Designing an antibody Fv against a putative Se/S carrier protein

The target is a putative Se/S carrier protein-like domain-containing protein from Eubacteriales.

Target sequence, whose residues carry no prefix below: MDKYYILTFQNTLGAINGESTLKERKMKIEIMPTPTSITKSCGISIKVKNEDIDEIKKLASENKINIKNVYFKDDYGYKICEF

Starting Fv, with heavy (H:) and light (L:) chains each numbered sequentially: VH: EVQLVESGGGLVQPGGSLRLSCAASGFTFSDYSMNWVRQAPGKGLEWVGEIMILDGEYTTHYAESVKGRFTISRDDSKNSLYLQMNSLKTEDTAVYYCAREYGGVVDGEEVDYGFDPWGQGTTVTVSS VL: DIVMTQTPLSLSVTPGQPASISCKSSQSGEFGILDRLLNWVLQKPGQSPQRLIYEASKRASGVPDRFSGSGSGTDFTLKISRVEAEDVGVYYCMQLLGPPTFGQGTKLEIK

In silico complex, binder last:
């Protein structure tokens, strides 16, 4: 049973900057197409580990990463988080 | 108007089988996950299981109380949801409701998670 | 599975008086996830359930503004500011994190 978070972005530039920022912090991330359960359009998302989410929250509050939405994923699908 | 109508309930002996149907109208059935919920006489609501849409495919989940005995399926060409109940027990006696599950709004708009609408229910009685 | 515990299990209220129902979950998620997944459902006598509140505090279409939901984390409350005869029935909280689960229900009666 895999549980993880998915970060979505307003546009491709946001996703590129987000990837760079998280990699500078040595986070293990996975770039992926935004799941069709969350969007009908093309999009790029970043899958992140549960253990990194608190630091990602801090980066967002410091305007170092511009996240549109955060989704929690488990066997029962995707659920939007209040971030 | 959005409607869900259950059918197929009845009296059955312990160990028997029964197949429930839920007919949907007024919405694009294939776009929505669907759930079964039951209510034993004088008792509260109990989730039975779901058939959900996950990344373009249907996935089923079941409550522990029915796992291995009940099977959920759907036929999108008939706008119909089904519950196959096998090895029925007296504790399966209940009114069975189908419910449409809201889930996710595309492109990060506000997401509305919940069951709406609910059907009117069909009664299953398991007794000797 | 997340266990939802409602109190009280039964309420008897004089018309025009307020009512309050508590729902407590056995766990919460980070980032207010359960808040977004907390529903209140009303089952009037002889009827099927109908959605009353979603996202812990948002009224479903057609629900009077005397109904309000609040809470976060593990503690959620449904309030009726002025109970009317049509409000009789059983109120359930319901959550959708993982397998859906319901509270035991709170029966509201008129004194």
């Amino acid at each position: 049973m895999d549980k993880y978070y998915i970060l979505t972005f307003q546009n491709t530039l946001g996703a590129i900057n987000g990837e760079s920022t998280l990699k500078e912090r040595k986070m293990k991330i996975e770039i992926m197409p935004t799941p069709t359960s969350i969007t009908k359009s093309c999009g790029i998302s970043i899958k992140v580990k549960n253990e990194d989410i608190d630091e990602i929250k801090k980066l967002a509050s410091e305007n170092k990463i511009n996240i549109k939405n955060v989704y929690f994923k488990d066997d029962y699908g995707y659920k939007i988080c209040e971030f | 108007e959005v409607q869900l109508v259950e059918s197929g309930g009845g009296l059955v002996q312990p160990g028997g089988s029964l197949r429930l149907s839920c007919a949907a109208s007024g919405f694009t059935f294939s776009d929505y996950s669907m759930n079964w919920v039951r209510q034993a006489p004088g008792k509260g609501l109990e989730w039975v299981g779901e058939i959900m849409i996950l990344d373009g495919e249907y996935t089923t989940h079941y409550a522990e109380s029915v796992k291995g005995r009940f099977t959920i399926s759907r036929d999108d060409s008939k706008n119909s949801l089904y519950l196959q109940m096998n090895s029925l027990k007296t504790e399966d006696t209940a009114v069975y409701y189908c419910a449409r599950e809201y889930g996710g709004v595309v492109d990060g708009e506000e997401v509305d998670y919940g069951f709406d609408p609910w059907g009117q229910g069909t009664t299953v009685t398991v007794s000797s | 599975d997340i266990v939802m515990t409602q109190t009280p299990l039964s309420l008897s209220v004089t018309p025009g008086q307020p009512a309050s129902i508590s729902c407590k979950s056995s766990q919460s998620g980070e980032f207010g996830i359960l808040d977004r997944l907390l529903n209140w459902v009303l089952q009037k006598p002889g009827q099927s359930p109908q959605r009353l509140i979603y996202e812990a505090s948002k009224r479903a279409s057609g629900v009077p503004d005397r109904f309000s939901g609040s809470g976060s984390g593990t503690d959620f409350t449904l309030k009726i500011s002025r109970v009317e005869a049509e409000d009789v029935g059983v109120y359930y909280c319901m959550q959708l994190l993982g397998p859906p689960t319901f509270g035991q229900g709170t029966k509201l009666e008129i004194k």

Every structure and binding outcome here is a computational prediction, not a measurement.

Would one expect a design with H:Y113F, L:L37W and L:L96Q to bind less well than the start? Yes, much weaker binding is expected. Originally, H:Tyr113 hydrogen bonds to the backbone of target Tyr78 and Ile80, while L:Leu37 rests against Lys79 and the L:Leu96 backbone bonds to that lysine. Phenylalanine lacks tyrosine's hydroxyl and tryptophan may crowd the site, but the variant has no reliable pose in which to check either idea. The start remains the working design.

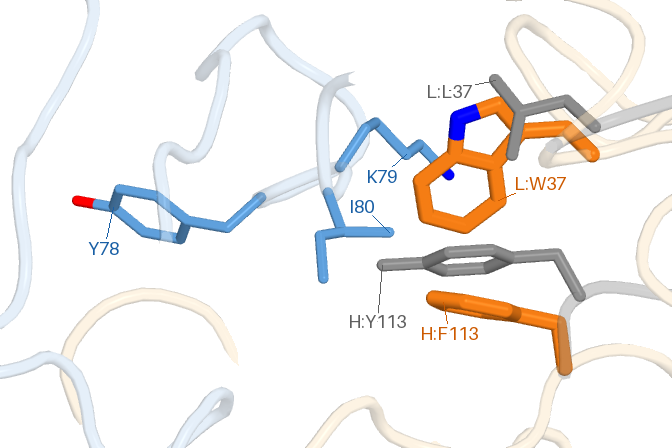
H:Y113F and L:L37W beside target Tyr78, Lys79 and Ile80, with old side chains gray, new ones orange and target residues blue. Throughout, dashed lines are the polar contacts of just the one model drawn; a bond that most other predictions lack is treated as absent in the text.

What happens to predicted affinity with H:Y113F, L:F31Q and L:G32A? It falls sharply, and the changes are dropped. Besides losing the same hydroxyl, this design gives up the L:Phe31 ring, which nestles among target Tyr5, Ile53, Lys57 and Phe83. Polar glutamine probably suits that largely greasy patch poorly, though no dependable complex emerges to show it.

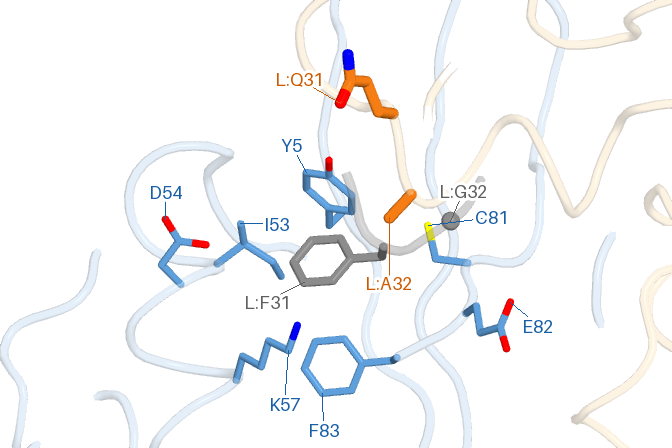
L:F31Q and L:G32A laid onto the earlier pose, near target Tyr5, Ile53, Lys57, Glu82 and Phe83.

How would H:M52L, L:E30P and L:G32R change the interaction? They are predicted to strengthen it greatly. In CDR-L1, L:Glu30 sits near target Asp54, acid against acid. Proline removes that charge and lays its ring against Tyr5 and Phe72. H:Leu52 meets Tyr76 as methionine does, and L:Arg32 only grazes Glu82. The proline offers the clearest explanation, but its effect is not isolated. All three enter the working design.

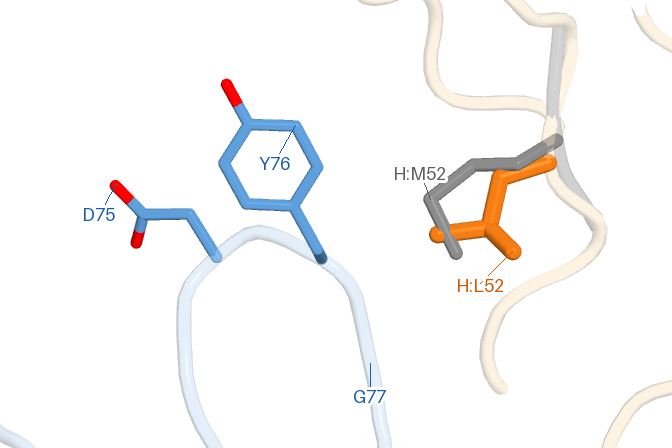
H:M52L beside target Asp75, Tyr76 and Gly77.

How does a variant with H:G56D and H:D107E compare with the working design? Its predicted affinity falls far short, so it is set aside. H:Gly56 in CDR-H2 lies at the edge of target Thr36, and H:Asp107 in CDR-H3 hydrogen bonds to Thr39. Larger side chains might disturb either loop, but the variant cannot be placed with confidence.

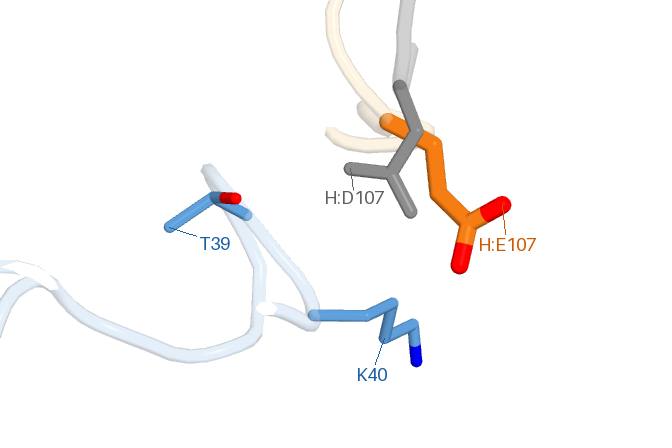
H:D107E beside target Thr39 and Lys40.

Is complex formation favored or disfavored by H:D107E, L:R32G and L:L37A? It is strongly disfavored in the prediction, and none is kept. The design lengthens the acid that bonds to target Thr39, removes the arginine near Glu82 and trims the leucine lying against Lys79. Lost packing could contribute, although the new contacts are too uncertain to read.

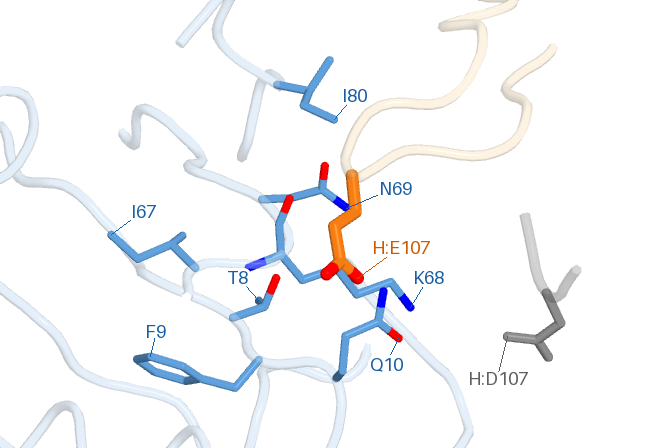
H:D107E laid onto the earlier pose, with target Thr8, Gln10, Lys68, Asn69 and Ile80.

Is a design with H:V111Y and L:P99I predicted to bind more strongly? No, it is predicted to bind far more weakly and is discarded. H:Val111 sits against target Ile80, and L:Pro99 in CDR-L3 against Tyr76. Both are compact residues whose sites may not accept more bulk, but without a trustworthy pose that remains a guess.

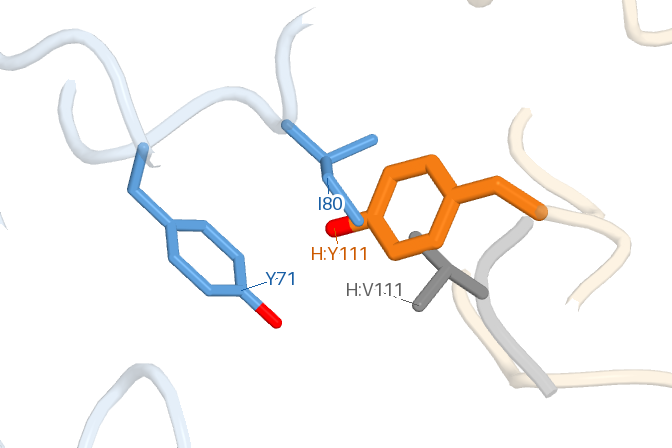
H:V111Y laid onto the earlier pose, near target Tyr71 and Ile80.

Is a variant with H:G103E, L:L37A and L:G98F expected to bind less well? Yes, far weaker binding is predicted, and the working design stands. H:Gly103 brushes target Ser37, and L:Gly98 brushes Asp74 and Tyr76. These glycines may allow close approaches or turns that larger residues cannot, while alanine offers Lys79 less surface than L:Leu37. The prediction settles on no clear arrangement.

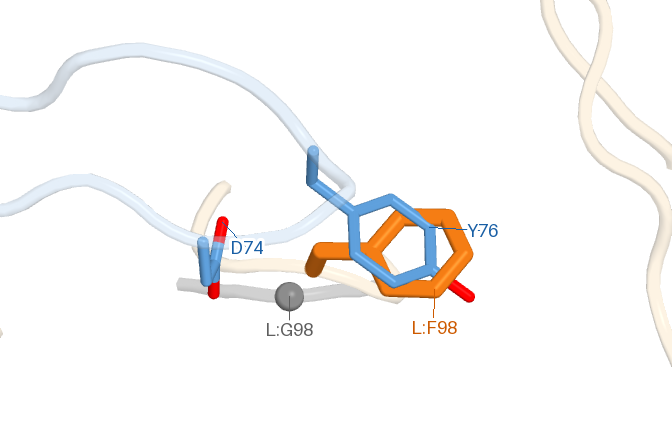
L:G98F laid onto the earlier pose, near target Asp74 and Tyr76.

How does predicted affinity respond to H:L54V and H:V106G? It rises. H:Val106 has no consistent partner, whereas H:Gly106 makes a backbone-to-backbone hydrogen bond with target Ile38. Its neighbor H:Asp107 gains contact with Ile38 and a hydrogen bond to Thr8. Meanwhile H:Val54 only skims Lys73 and Tyr78, where leucine fits closely. A more flexible CDR-H3 may settle better onto the target, though either change could be responsible. Both are carried forward.

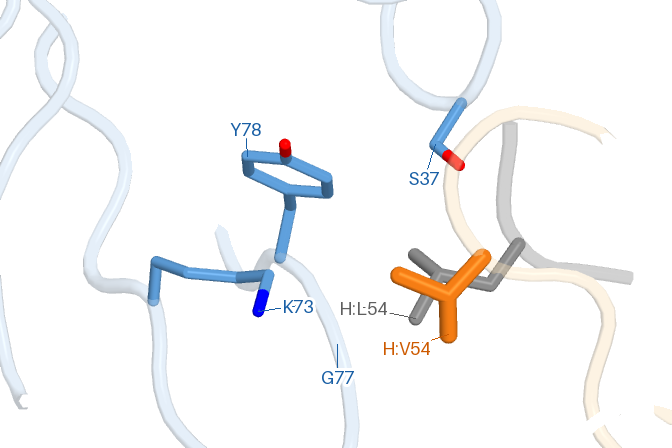
H:L54V beside target Ser37, Lys73, Gly77 and Tyr78.

What would H:D107E and L:R32G do to the interaction? They are predicted to weaken it greatly, so neither stays. H:Asp107 now hydrogen bonds to target Thr8, Ile38, Asn69 and Tyr71 and forms a salt bridge with Lys68. Glutamate retains only the salt bridge, suggesting that its extra carbon spoils the fit in this arrangement. L:Gly32 also gives up most of arginine's contact with Glu82, and H:Asp31 loses a salt bridge to Lys40.

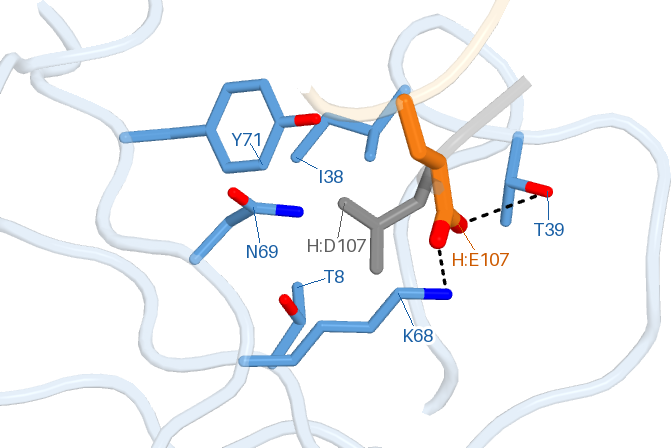
H:D107E among target Thr8, Ile38, Lys68, Asn69 and Tyr71.

How does a design with L:P30F and L:L37Q measure up to the working design? It falls well short in predicted affinity and is not adopted. L:Pro30 lies against target Phe72, but the larger phenylalanine merely grazes Tyr5, so shape seems to matter more than hydrophobic bulk here. L:Gln37 still meets Lys79. Farther away, hydrogen bonds from H:His61 to Asp75 and from H:Asp107 to Thr8 disappear.

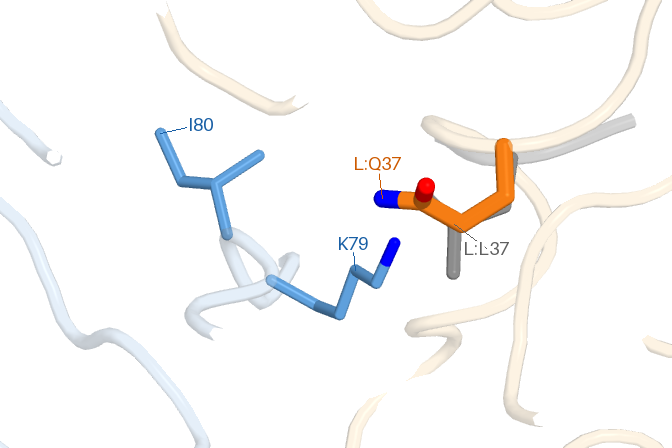
L:L37Q beside target Lys79 and Ile80.

Do H:V111F, H:Y113D and L:P99Y favor or disfavor the complex? They are predicted to disfavor it heavily, and all are dropped. The binder adopts a different pose: H:Phe111 lies on target Met32, Pro33 and Pro35 instead of Ile80, H:Asp113 lacks tyrosine's hold on Lys79 and Ile80, and L:Tyr99 has no lasting contact to replace Tyr76. The original residues probably help set the docking orientation together.

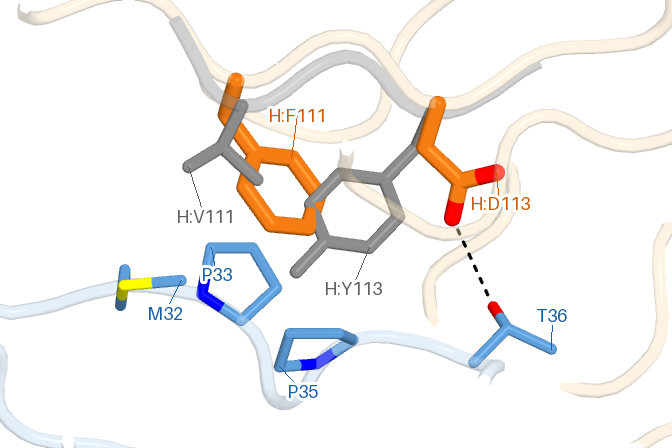
H:V111F and H:Y113D, with the old binder laid onto the new pose, near target Met32, Pro33, Pro35 and Thr36.

Are H:V54L and L:P30D predicted to tighten binding? No, modelled binding is much weaker, and the working design is unchanged. Aspartate replaces the proline against target Phe72 and returns an acid to the position that earlier faced Asp54. Renewed repulsion is plausible, but no reliable pose confirms it, and the restored H:Leu54 may share the cost.

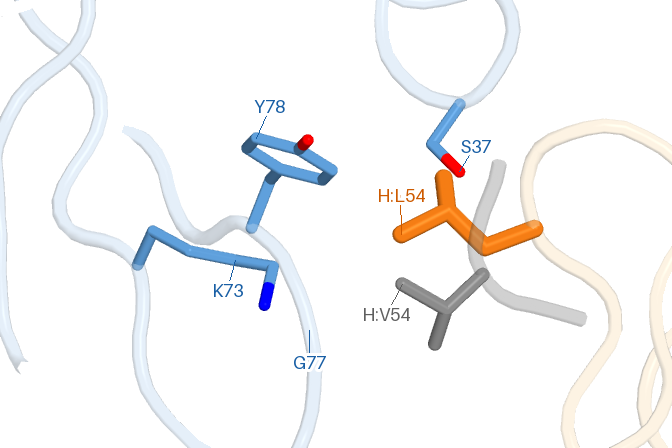
H:V54L laid onto the earlier pose, near target Ser37, Lys73, Gly77 and Tyr78.

Would one expect H:E50L and L:R36N to weaken binding? No, better binding is expected. H:Leu50 keeps glutamate's contact with target Tyr76 while offering the ring a nonpolar neighbor. L:Asn36 trades arginine's salt bridge with Glu82 for a hydrogen bond to the Ile80 backbone. In CDR-H3, H:Glu109 takes over from H:Asp107 at Thr8. Either change might account for the gain, and both join the working design.

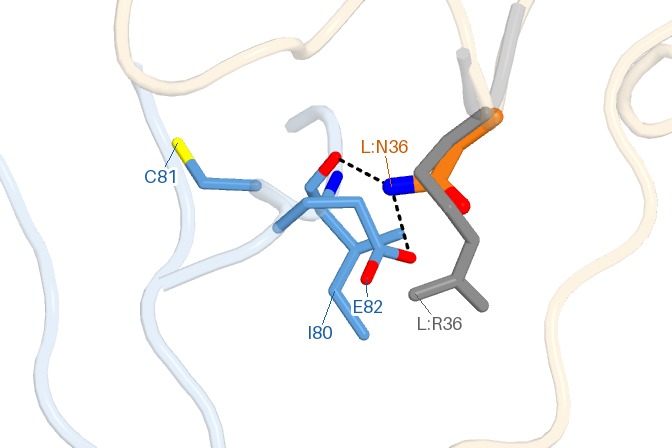
L:R36N beside target Ile80, Cys81 and Glu82.

Which way does predicted affinity move with H:D107E and L:R32G in this new setting? It falls, though less steeply than before, and the pair is left out. Neither H:Asp107 nor H:Glu107 holds a stable target contact now, which may explain the milder penalty. The visible loss is the salt bridge from L:Arg32 to target Glu82, and that acid ends up near another, L:Glu55.

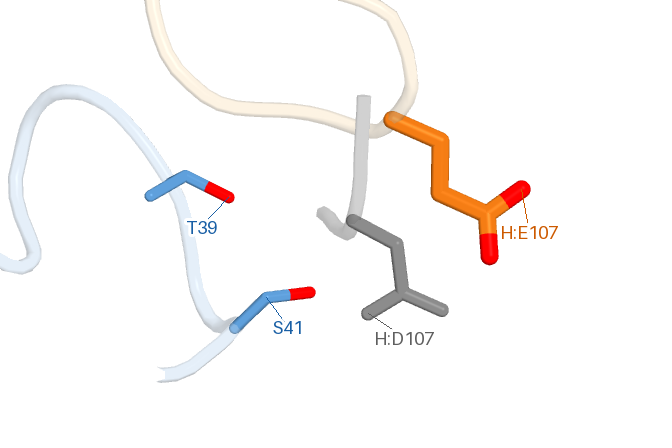
H:D107E with target Thr39 and Ser41.

How would H:E109D and L:P99L alter the interaction? They are predicted to weaken it severely, so neither is retained. H:Glu109 hydrogen bonds to target Thr8, Asn69 and Tyr71 and pairs with Lys68. Aspartate keeps just the salt bridge, apparently too short to reach the rest. L:Leu99 still touches Tyr76, but H:Leu50 loses that ring and H:His61 lets go of Asp75, perhaps through crowding.

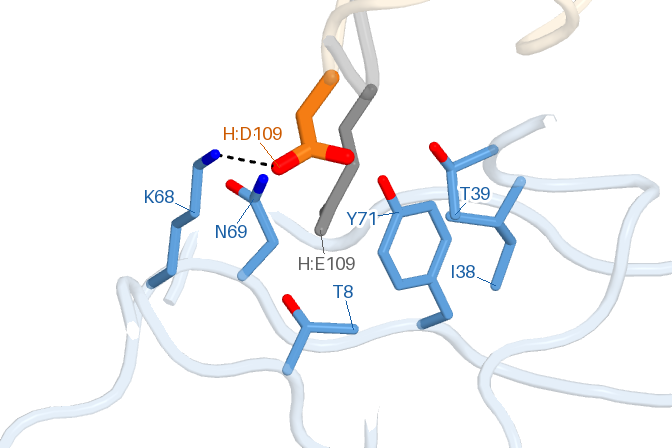
H:E109D among target Thr8, Ile38, Lys68, Asn69 and Tyr71.

Where does a variant with H:D107E, L:R32G and L:N36R stand against the working design? It falls short in predicted affinity and is set aside. L:Arg36 supplies a salt bridge to target Glu82 in place of the one from L:Arg32, and H:Glu107 bonds to Thr39. However, asparagine's hydrogen bond to the Ile80 backbone goes, as does the contact between L:Ile33 and Ile80. Restoring the charge pair seems insufficient to compensate.

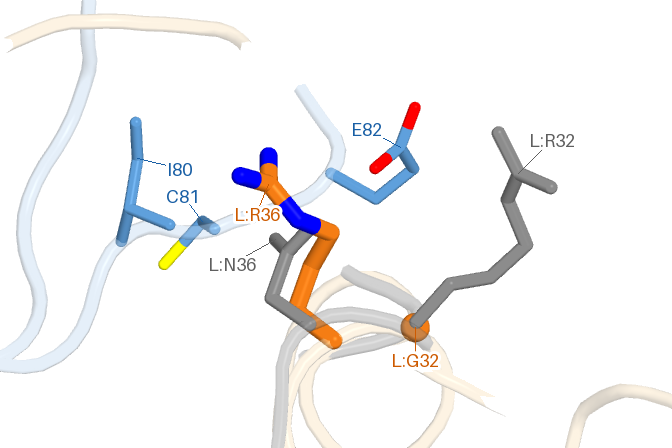
L:N36R and L:R32G beside target Ile80, Cys81 and Glu82.

The best design overall carries H:E50L, H:M52L, H:L54V, H:V106G, L:E30P, L:G32R and L:R36N. It is predicted to bind far better than the start, and its interface is modelled with confidence.

Its sequence is: VH: EVQLVESGGGLVQPGGSLRLSCAASGFTFSDYSMNWVRQAPGKGLEWVGLILIVDGEYTTHYAESVKGRFTISRDDSKNSLYLQMNSLKTEDTAVYYCAREYGGVGDGEEVDYGFDPWGQGTTVTVSS VL: DIVMTQTPLSLSVTPGQPASISCKSSQSGPFRILDNLLNWVLQKPGQSPQRLIYEASKRASGVPDRFSGSGSGTDFTLKISRVEAEDVGVYYCMQLLGPPTFGQGTKLEIK

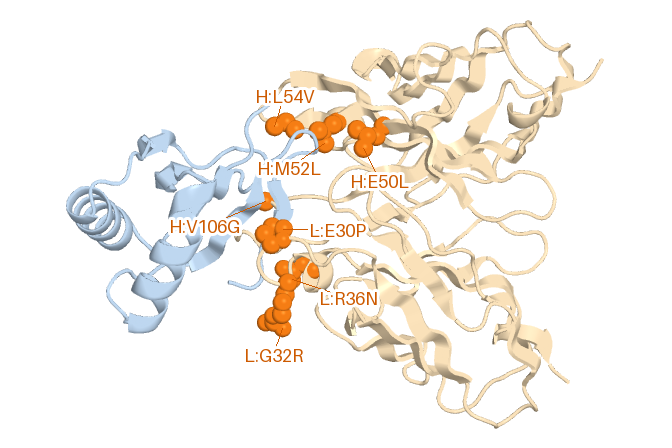
The whole final complex, with the target pale blue, the binder pale orange and side chains that differ from the start shown as orange spheres.

The predictions favor a binder that covers the target's C-terminal stretch with nonpolar side chains and hydrogen bonds to its backbone. CDR-L1 supplies compact L:Pro30 against Tyr5 and Phe72, aromatic L:Phe31 among Tyr5, Ile53, Lys57 and Phe83, and aliphatic L:Ile33 and L:Leu37 along Lys79. H:Tyr113 and L:Asn36 offer hydrogen bonds to the Ile80 backbone, small H:Val111 rests against that residue, and positive L:Arg32 answers Glu82. Target Tyr76 is surrounded by H:Leu50, H:Leu52, H:His61 and L:Pro99. The polar site formed by Thr8, Lys68, Asn69 and Tyr71 favors an acid of matching reach, here H:Glu109, on a loop containing flexible H:Gly106.

The predictions argue against an acid at L:30 near target Asp54, shortening H:Glu109, replacing L:Phe31, L:Leu37 or H:Tyr113, and adding bulk at H:Val111, L:Pro99 or the glycines H:Gly56, H:Gly103 and L:Gly98. Because these changes all come in combinations, each preference for a single position remains an inference.